# Designing a minibinder against a Sphingomonas PilZ domain protein

The target is a PilZ domain-containing protein from Sphingomonas, and the sequence used may be just one domain of it. Its binding site spans several strands, nearby loops and a short helix.

Target sequence: MSRAPRVDVEFLVMLIAADGHETQVVIRDLSASGFRIEHSDDLQAGDLVTLRLDKGRTVHARIQWSLGNEAGGQFLDRDLLASPTVGAT

Starting minibinder, 91 residues: PNPEVKILVRNMRKLYRRFRRFLRRRAAAAGDEEEEEQIERAERLLEDVLAFFEDLLEQMAEQGASPEKIQKLVKFYRRMMRRIMRILGLP

Predicted starting complex, target first:
């Protein structure tokens, strides 16, 4: 199991786009850093989205690719973890 | 709820508390407010990751997922937690 492991799943989640538009999608695949979803359309590489579970729990992500009714993305994109200003000493 | 899942969740929380302790020590030694804000953001991200994966783990168990799939999810959680710490330059 030396490849980045993946798990097949079927999770219905709400995808929230940067403009606030909400779309229900299905997560089909999870890994340590990313996911693959089935969706209707209008996702593009680079989009910042929020995934919300039924109980209101959320995680932030960036879409990496979108082809047809599928898209892949990365959890906790580097931009979301870094301070907008790094004037740290 | 599966008793083995409860043990896994307890261990996930233990890892979160360990990383939170490192972050709080770093914040106590912080030289400015910007560094404190970055550390506080990281603590919230750790908490969000914990909550998200606890929910997924519980849902996966309710769906009858194999022990192998459950263990893979816990491994993904650990890797994400470590990634947050590494971005901040922490062990």

All structures and effects on binding described here come from computation, and none has been measured.

The binder meets the target with its second and third helices. In each round, a script makes replacements in the working design, the best binder so far. Residues belong to the binder unless identified as the target's.

## Round 1: E47K and R79E

E47 on helix 2 has no steady target contact, while R79 on helix 3 rests against target A32. What happens when both charges are reversed?

The variant is expected to be a stronger binder and becomes the working design. K47 still has no steady partner and E79 still meets target A32, so the contacts do not explain the gain.

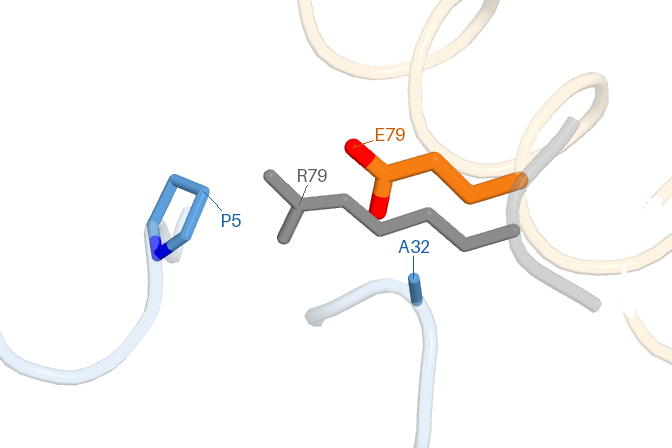
R79E near target P5 and A32, with the old side chain gray, the new one orange and target residues blue. In every panel, a dashed line is a polar contact in that particular model; the text goes by what most predictions agree on, which may be fewer bonds.

## Round 2: L45F and D55Y

On helix 2, L45 lies against target D77, L80 and L81. D55 touches target L53 and K55 and forms a salt bridge with target R57. How do aromatic rings fare here?

A weaker binder is expected, and the working design stays. The variant cannot be placed confidently on the target. Crowding at position 45 or loss of the salt bridge could be responsible.

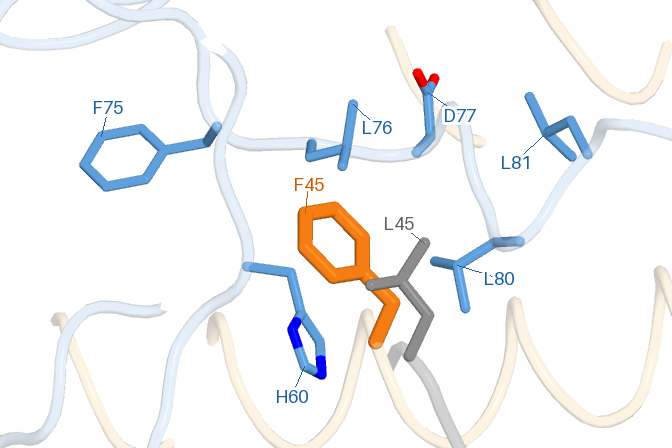
L45F beside target D77, L80 and L81.

## Round 3: D55N and F76H

D55 pairs with target R57, and F76 on helix 3 sits between the target's loop at P5 to V7 and its stretch from L30 to A32. What follows from an amide at 55 and histidine at 76?

This pair is expected to make a far weaker binder and is dropped. No reliable pose emerges. Histidine may be too polar for its surroundings, and asparagine cannot form a salt bridge, but the effects are not separated.

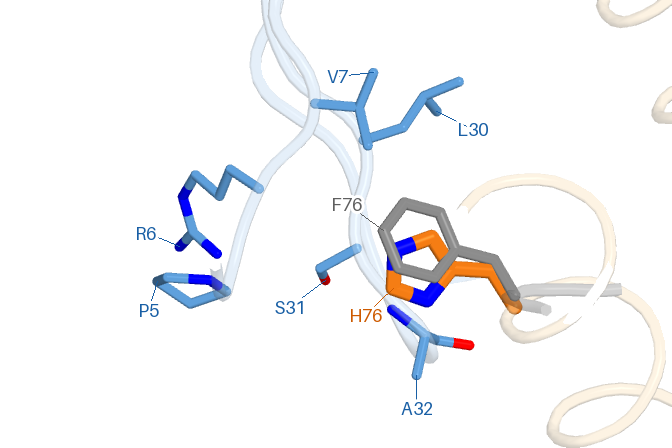
F76H among target P5, R6, V7, L30, S31 and A32.

## Round 4: F52Y and L56F

Midway along helix 2, F52 contacts target L51, L53, T58 and V59, while L56 meets target F11 and L53. What does enlarging both do?

The working design stands, since the variant is expected to be a much weaker binder. Its placement is uncertain. Tyrosine may bury a hydroxyl among hydrophobic side chains, or phenylalanine may overfill position 56.

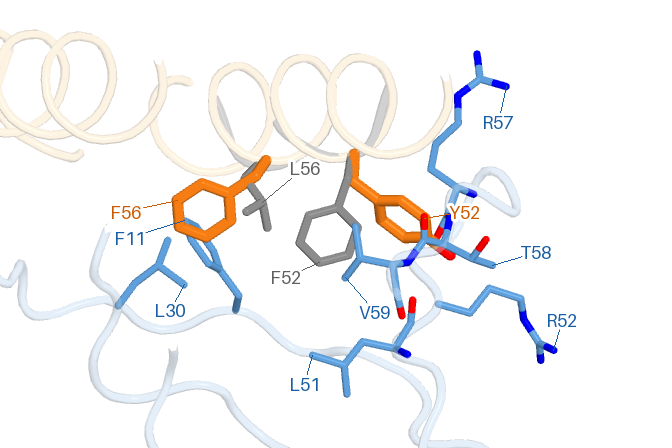
F52Y and L56F laid onto the earlier design's pose, near target F11, L30, L51 and V59.

## Round 5: E58D and K75Y

E58 on helix 2 forms a salt bridge with target K55, and K75 on helix 3 has no lasting partner. Do a shorter acid and a new ring matter?

Predicted binding is about the same, and neither replacement is kept. D58 preserves the bridge, Y75 reaches target P5, and F52 picks up target R57. Extra contacts need not bring a predicted gain.

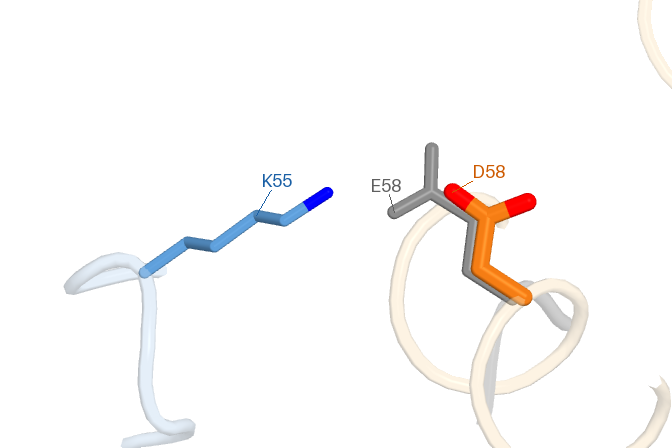
E58D beside target K55.

## Round 6: F52I and Q59Y

F52 lies on the target's strands around L53 and V59, and Q59, two turns along, touches target F11. What if position 52 loses a ring and 59 gains one?

The result is expected to be a far weaker binder, with no dependable pose, and is set aside. Isoleucine may fill the space poorly compared with a flat phenyl ring, though tyrosine at 59 could also interfere.

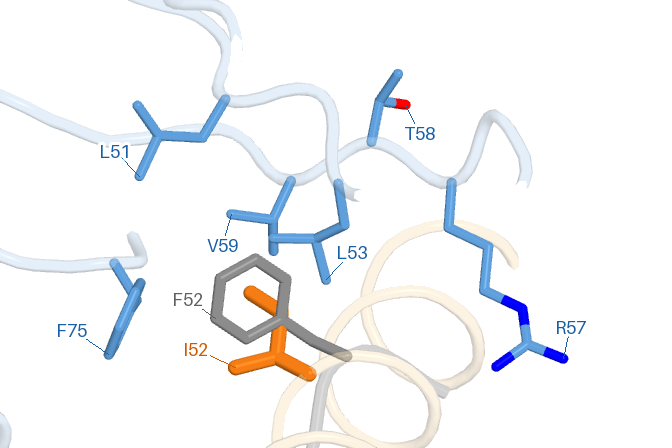
F52I near target L51, L53, V59 and F75.

## Round 7: R41T and K69Y

R41 on helix 2 hydrogen-bonds to the target backbone at L80, L81 and A82. K69 on helix 3 touches target V7 and bonds to the backbone of target D8. How do threonine and tyrosine compare?

Together they are expected to give a much weaker binder, so neither stays. The model finds no convincing placement. The long, flexible originals plausibly fasten opposite ends of the interface through bonds the replacements cannot reproduce.

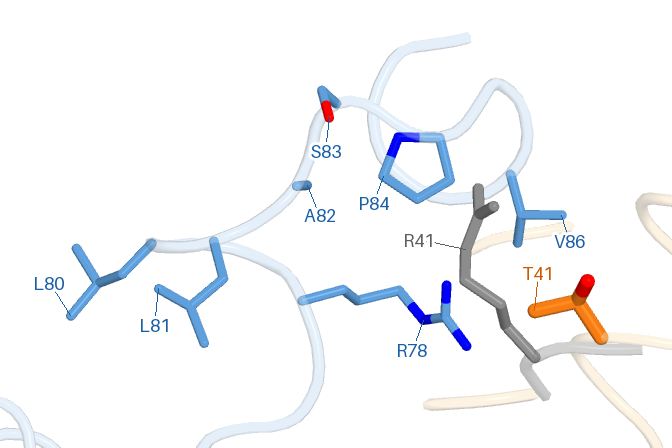
R41T near target L80, L81 and A82.

## Round 8: R44E and F76I

R44 on helix 2 makes no steady contact, while F76 touches target P5 to V7 and L30 to A32. What comes of a charge reversal and a smaller hydrophobic residue?

A stronger binder is expected, and both replacements are carried forward. E44 has no steady partner. I76 keeps the ring's contacts except target L30, which F53 now meets. M80 gains target A32 and I87 gains target D77, while F52 and D55 lose some strand contacts. A smaller residue that remains nonpolar may let the helices settle differently, although the charge change could contribute.

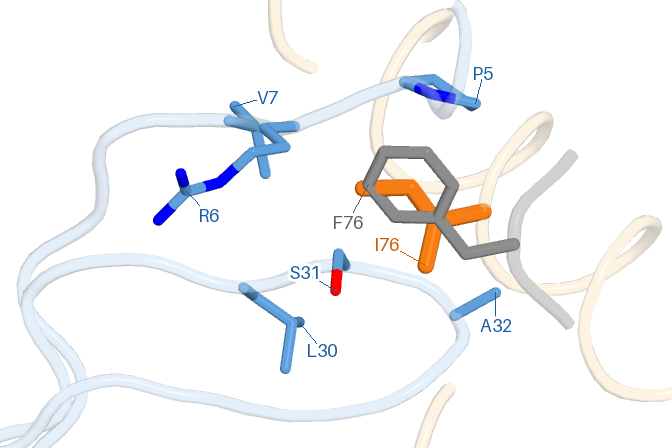
F76I among target P5, R6, V7, L30, S31 and A32.

## Round 9: D48N and L73A

D48 on helix 2 only grazes target T58, as L73 on helix 3 does target L30. What is the effect of neutralizing one and trimming the other?

The variant is expected to be a far stronger binder and takes over as the working design. N48 lies against target R57 and T58, hydrogen-bonding to the former and to the latter's backbone. A73 has no steady contact. E44 now forms a salt bridge with target R57, though K47 brings a like charge nearby. A42 gains target L81, while D55 and L56 leave target L53.

Unlike aspartate, asparagine's side chain can donate hydrogen bonds, which may suit this strand. A contribution from L73A cannot be excluded.

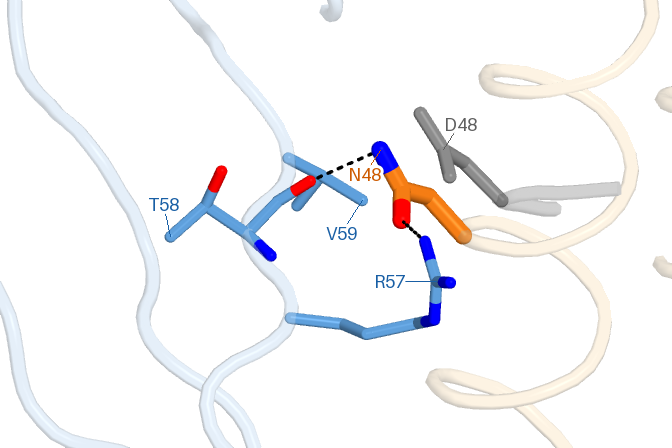
D48N beside target R57, T58 and V59.

## Round 10: F52W and M60W

F52 now nestles among target F11, I27, L30, L53, V59 and F75, and M60 on helix 2 touches target V9. How does tryptophan do at both positions?

The expectation is a much weaker binder, so the pair is discarded. W52 bonds to the backbone of target L51 but loses target F11 and L30, while W60 spreads over target V7, V9 and F11. The binder shifts, breaking E44's salt bridge and Q38's hydrogen bond to target L81. The added bulk probably displaces a better overall fit.

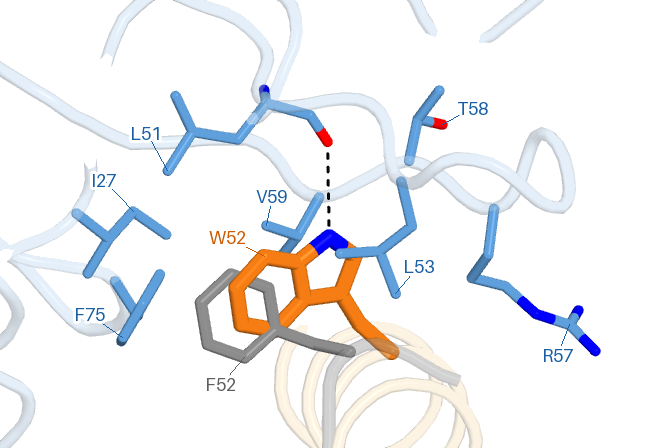
F52W among target I27, L51, L53, V59 and F75.

## Round 11: N48Y and L56F

N48 hydrogen-bonds with target R57 and T58, and L56 rests on target V9 and F11. What happens if both become aromatic?

This variant is expected to be a far weaker binder and is not kept. It has no trustworthy pose. Tyrosine probably cannot mimic the compact amide's bonds. L56F has now appeared in two large predicted losses, though never alone.

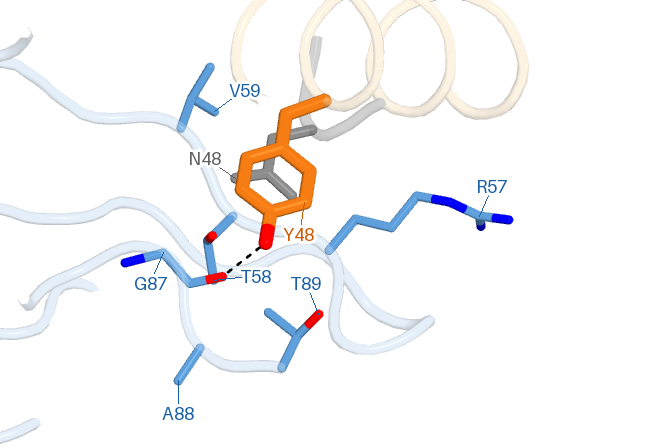
N48Y near target R57, T58 and V59.

## Round 12: A51G and D55T

On helix 2, A51 touches target R57 and D55 touches target F11. Where do glycine and threonine leave the design?

It is expected to be a weaker binder, and the working design is retained. G51 just brushes target L53 and R57, while T55 meets target F11 and L53. E44's bridge disappears, along with N48's packing against target R57 and F52's against target F75. Both new residues are poor helix formers, which may loosen this stretch.

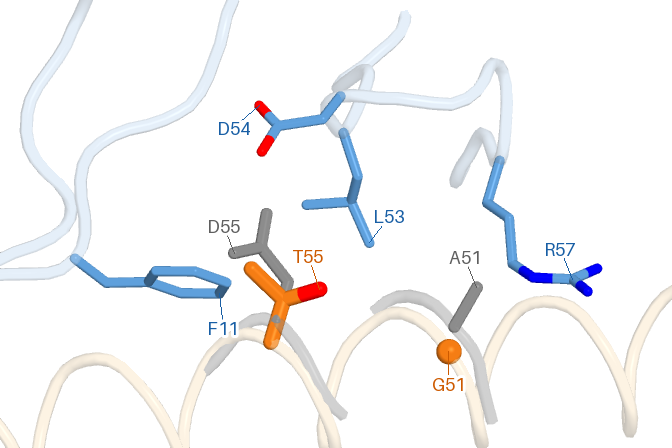
D55T and A51G near target F11, L53, D54 and R57.

## Round 13: L45I and I87V

Both positions face the target's helix: L45 touches its D77 and L81, and I87, from helix 3, its R78 and L81. Do conservative replacements make a difference?

They are expected to yield a stronger binder, and both join the working design. I45 keeps the same partners, while V87 adds target A82. Elsewhere, K72 gains target R6, I84 leaves target L81, and R83 approaches the like-charged target R78. Compact branched side chains may fit this helix better, but neither replacement is tested alone.

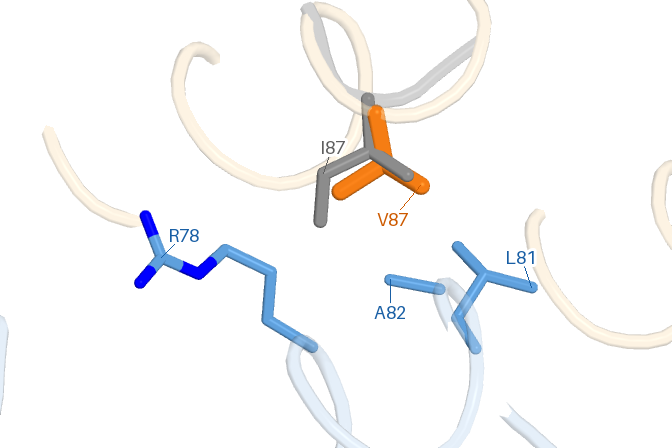
I87V beside target R78, L81 and A82.

## Round 14: E58R and R83N

E58 now lacks a steady partner, while R83 on helix 3 touches target A32 near the positive target R78. What does redistributing charge do?

The variant is expected to bind about equally well and is not adopted. R58 forms a salt bridge with target D54, and N83 only skims target A32 and R78. The charge pairing looks better, but water may screen these interactions.

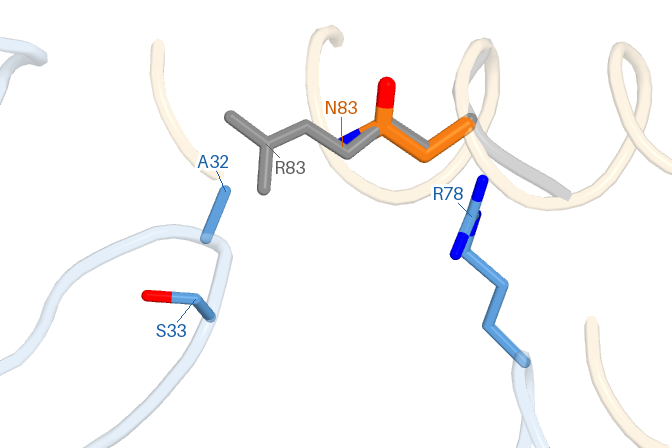
R83N near target A32, S33 and R78.

## Round 15: L56G and Q59R

L56 covers target V9 and F11, while Q59 touches target F11 and bonds to the backbone of target L12. What results from removing one side chain and charging the other?

A far weaker binder is expected, leaving the working design in place. R59 keeps glutamine's contacts and adds a salt bridge to target D54, but G56 hardly reaches target F11. N48 loses its hydrogen bond to target R57, and F52 loses target V59. Lost hydrophobic packing and a more flexible helix probably outweigh the new bridge.

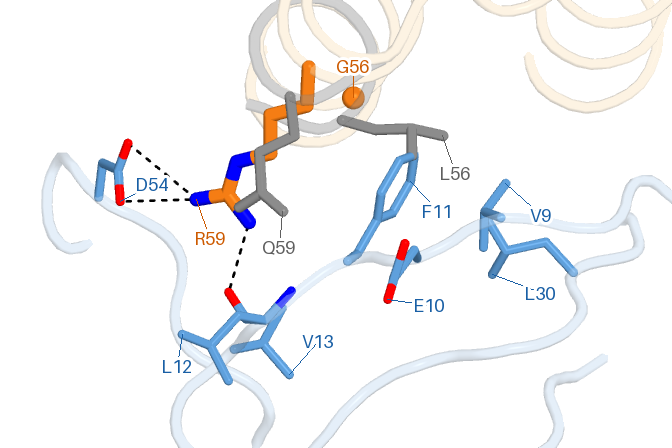
Q59R and L56G near target V9, F11, L12 and D54.

## Round 16: K72R and R83N

K72 on helix 3 lies along target R6 and V7, and R83 sits by target A32 and R78. How does arginine at 72 combine with asparagine at 83?

Expected binding is essentially unchanged, and so the working design stays. R72 keeps lysine's partners and N83 makes only glancing contact. Either long, basic side chain seems to serve at 72.

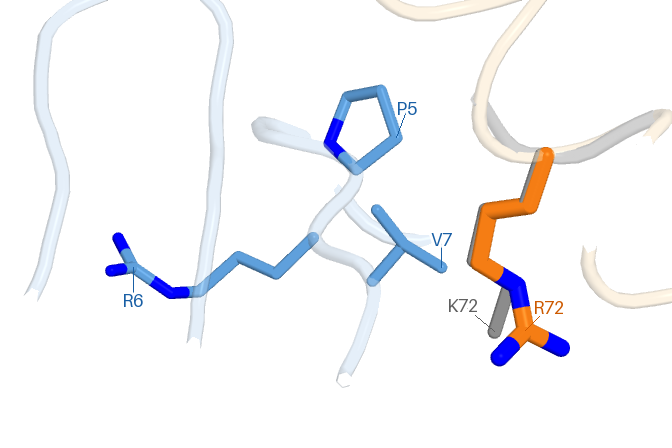
K72R beside target P5, R6 and V7.

## Round 17: R83N and P91V

R83 touches target A32 near target R78, while the terminal loop residue P91 has no steady contact. What does replacing these together do?

The variant is expected to be neither a stronger nor a weaker binder and is passed over. V91 finds no steady partner, and N83 again makes faint contact. With three different companions, R83N has made little difference, suggesting that the nearby like charge costs little.

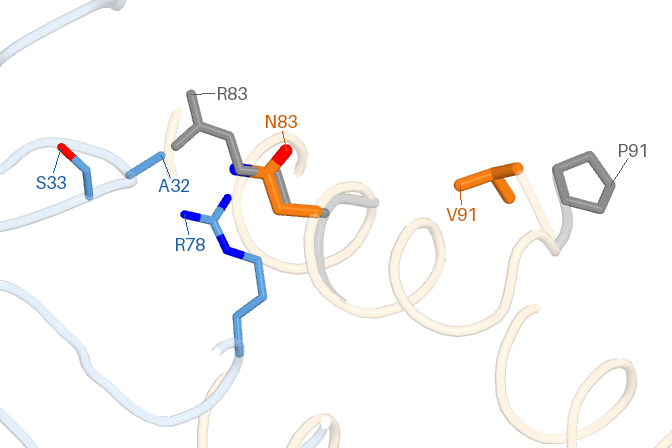
R83N and P91V, shown with target A32, S33 and R78.

## The design with R44E, L45I, E47K, D48N, L73A, F76I, R79E and I87V

The best design is the one reached in round 13, carrying the replacements from rounds 1, 8 and 9 as well. It is expected to be a far stronger binder than the start, and its interface is modelled with confidence.

Final sequence: PNPEVKILVRNMRKLYRRFRRFLRRRAAAAGDEEEEEQIERAEEILKNVLAFFEDLLEQMAEQGASPEKIQKAVKIYREMMRRIMRVLGLP

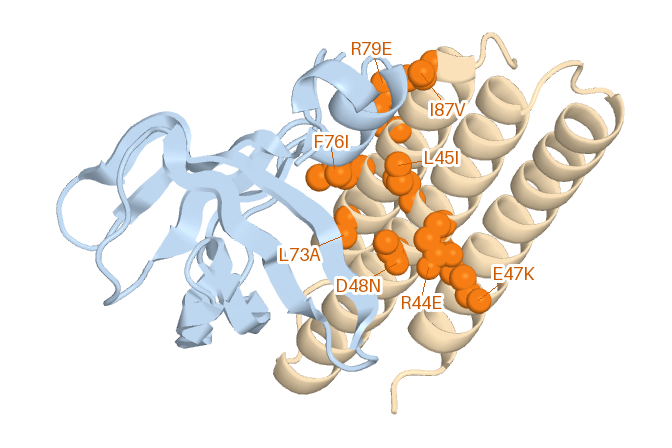
The final complex, with the target pale blue, the binder pale orange and side chains that differ from the start as orange spheres.

What does this target want from a binder? Since replacements come in pairs, preferences at single positions are inferences. The predictions favor a hydrophobic center, with phenylalanine at 52 among target F11, I27, L30, L53, V59 and F75, and leucine at 56 over target V9 and F11. Around it they favor compact, branched, nonpolar residues: isoleucine at 76 against the target's loops, and isoleucine at 45 and valine at 87 around target L81.

The favored polar contacts often involve the target's backbone, with N48 bonding to its T58, Q59 to its L12, Q63 to its E10, K69 to its D8 and Q38 to its L81. Target R57 is met by an amide at 48, an acid at 44 and alanine at 51. Positions 58, 72, 75, 83 and 91 appear tolerant of the replacements tried.

The predictions argue against reshaping F52, adding aromatic bulk along the contact face of helix 2, putting glycine into that helix, making position 76 polar, or giving up side chains that bond to the target's backbone. They also favor keeping aspartate at 55, since every variant that replaces it is expected to be a weaker binder.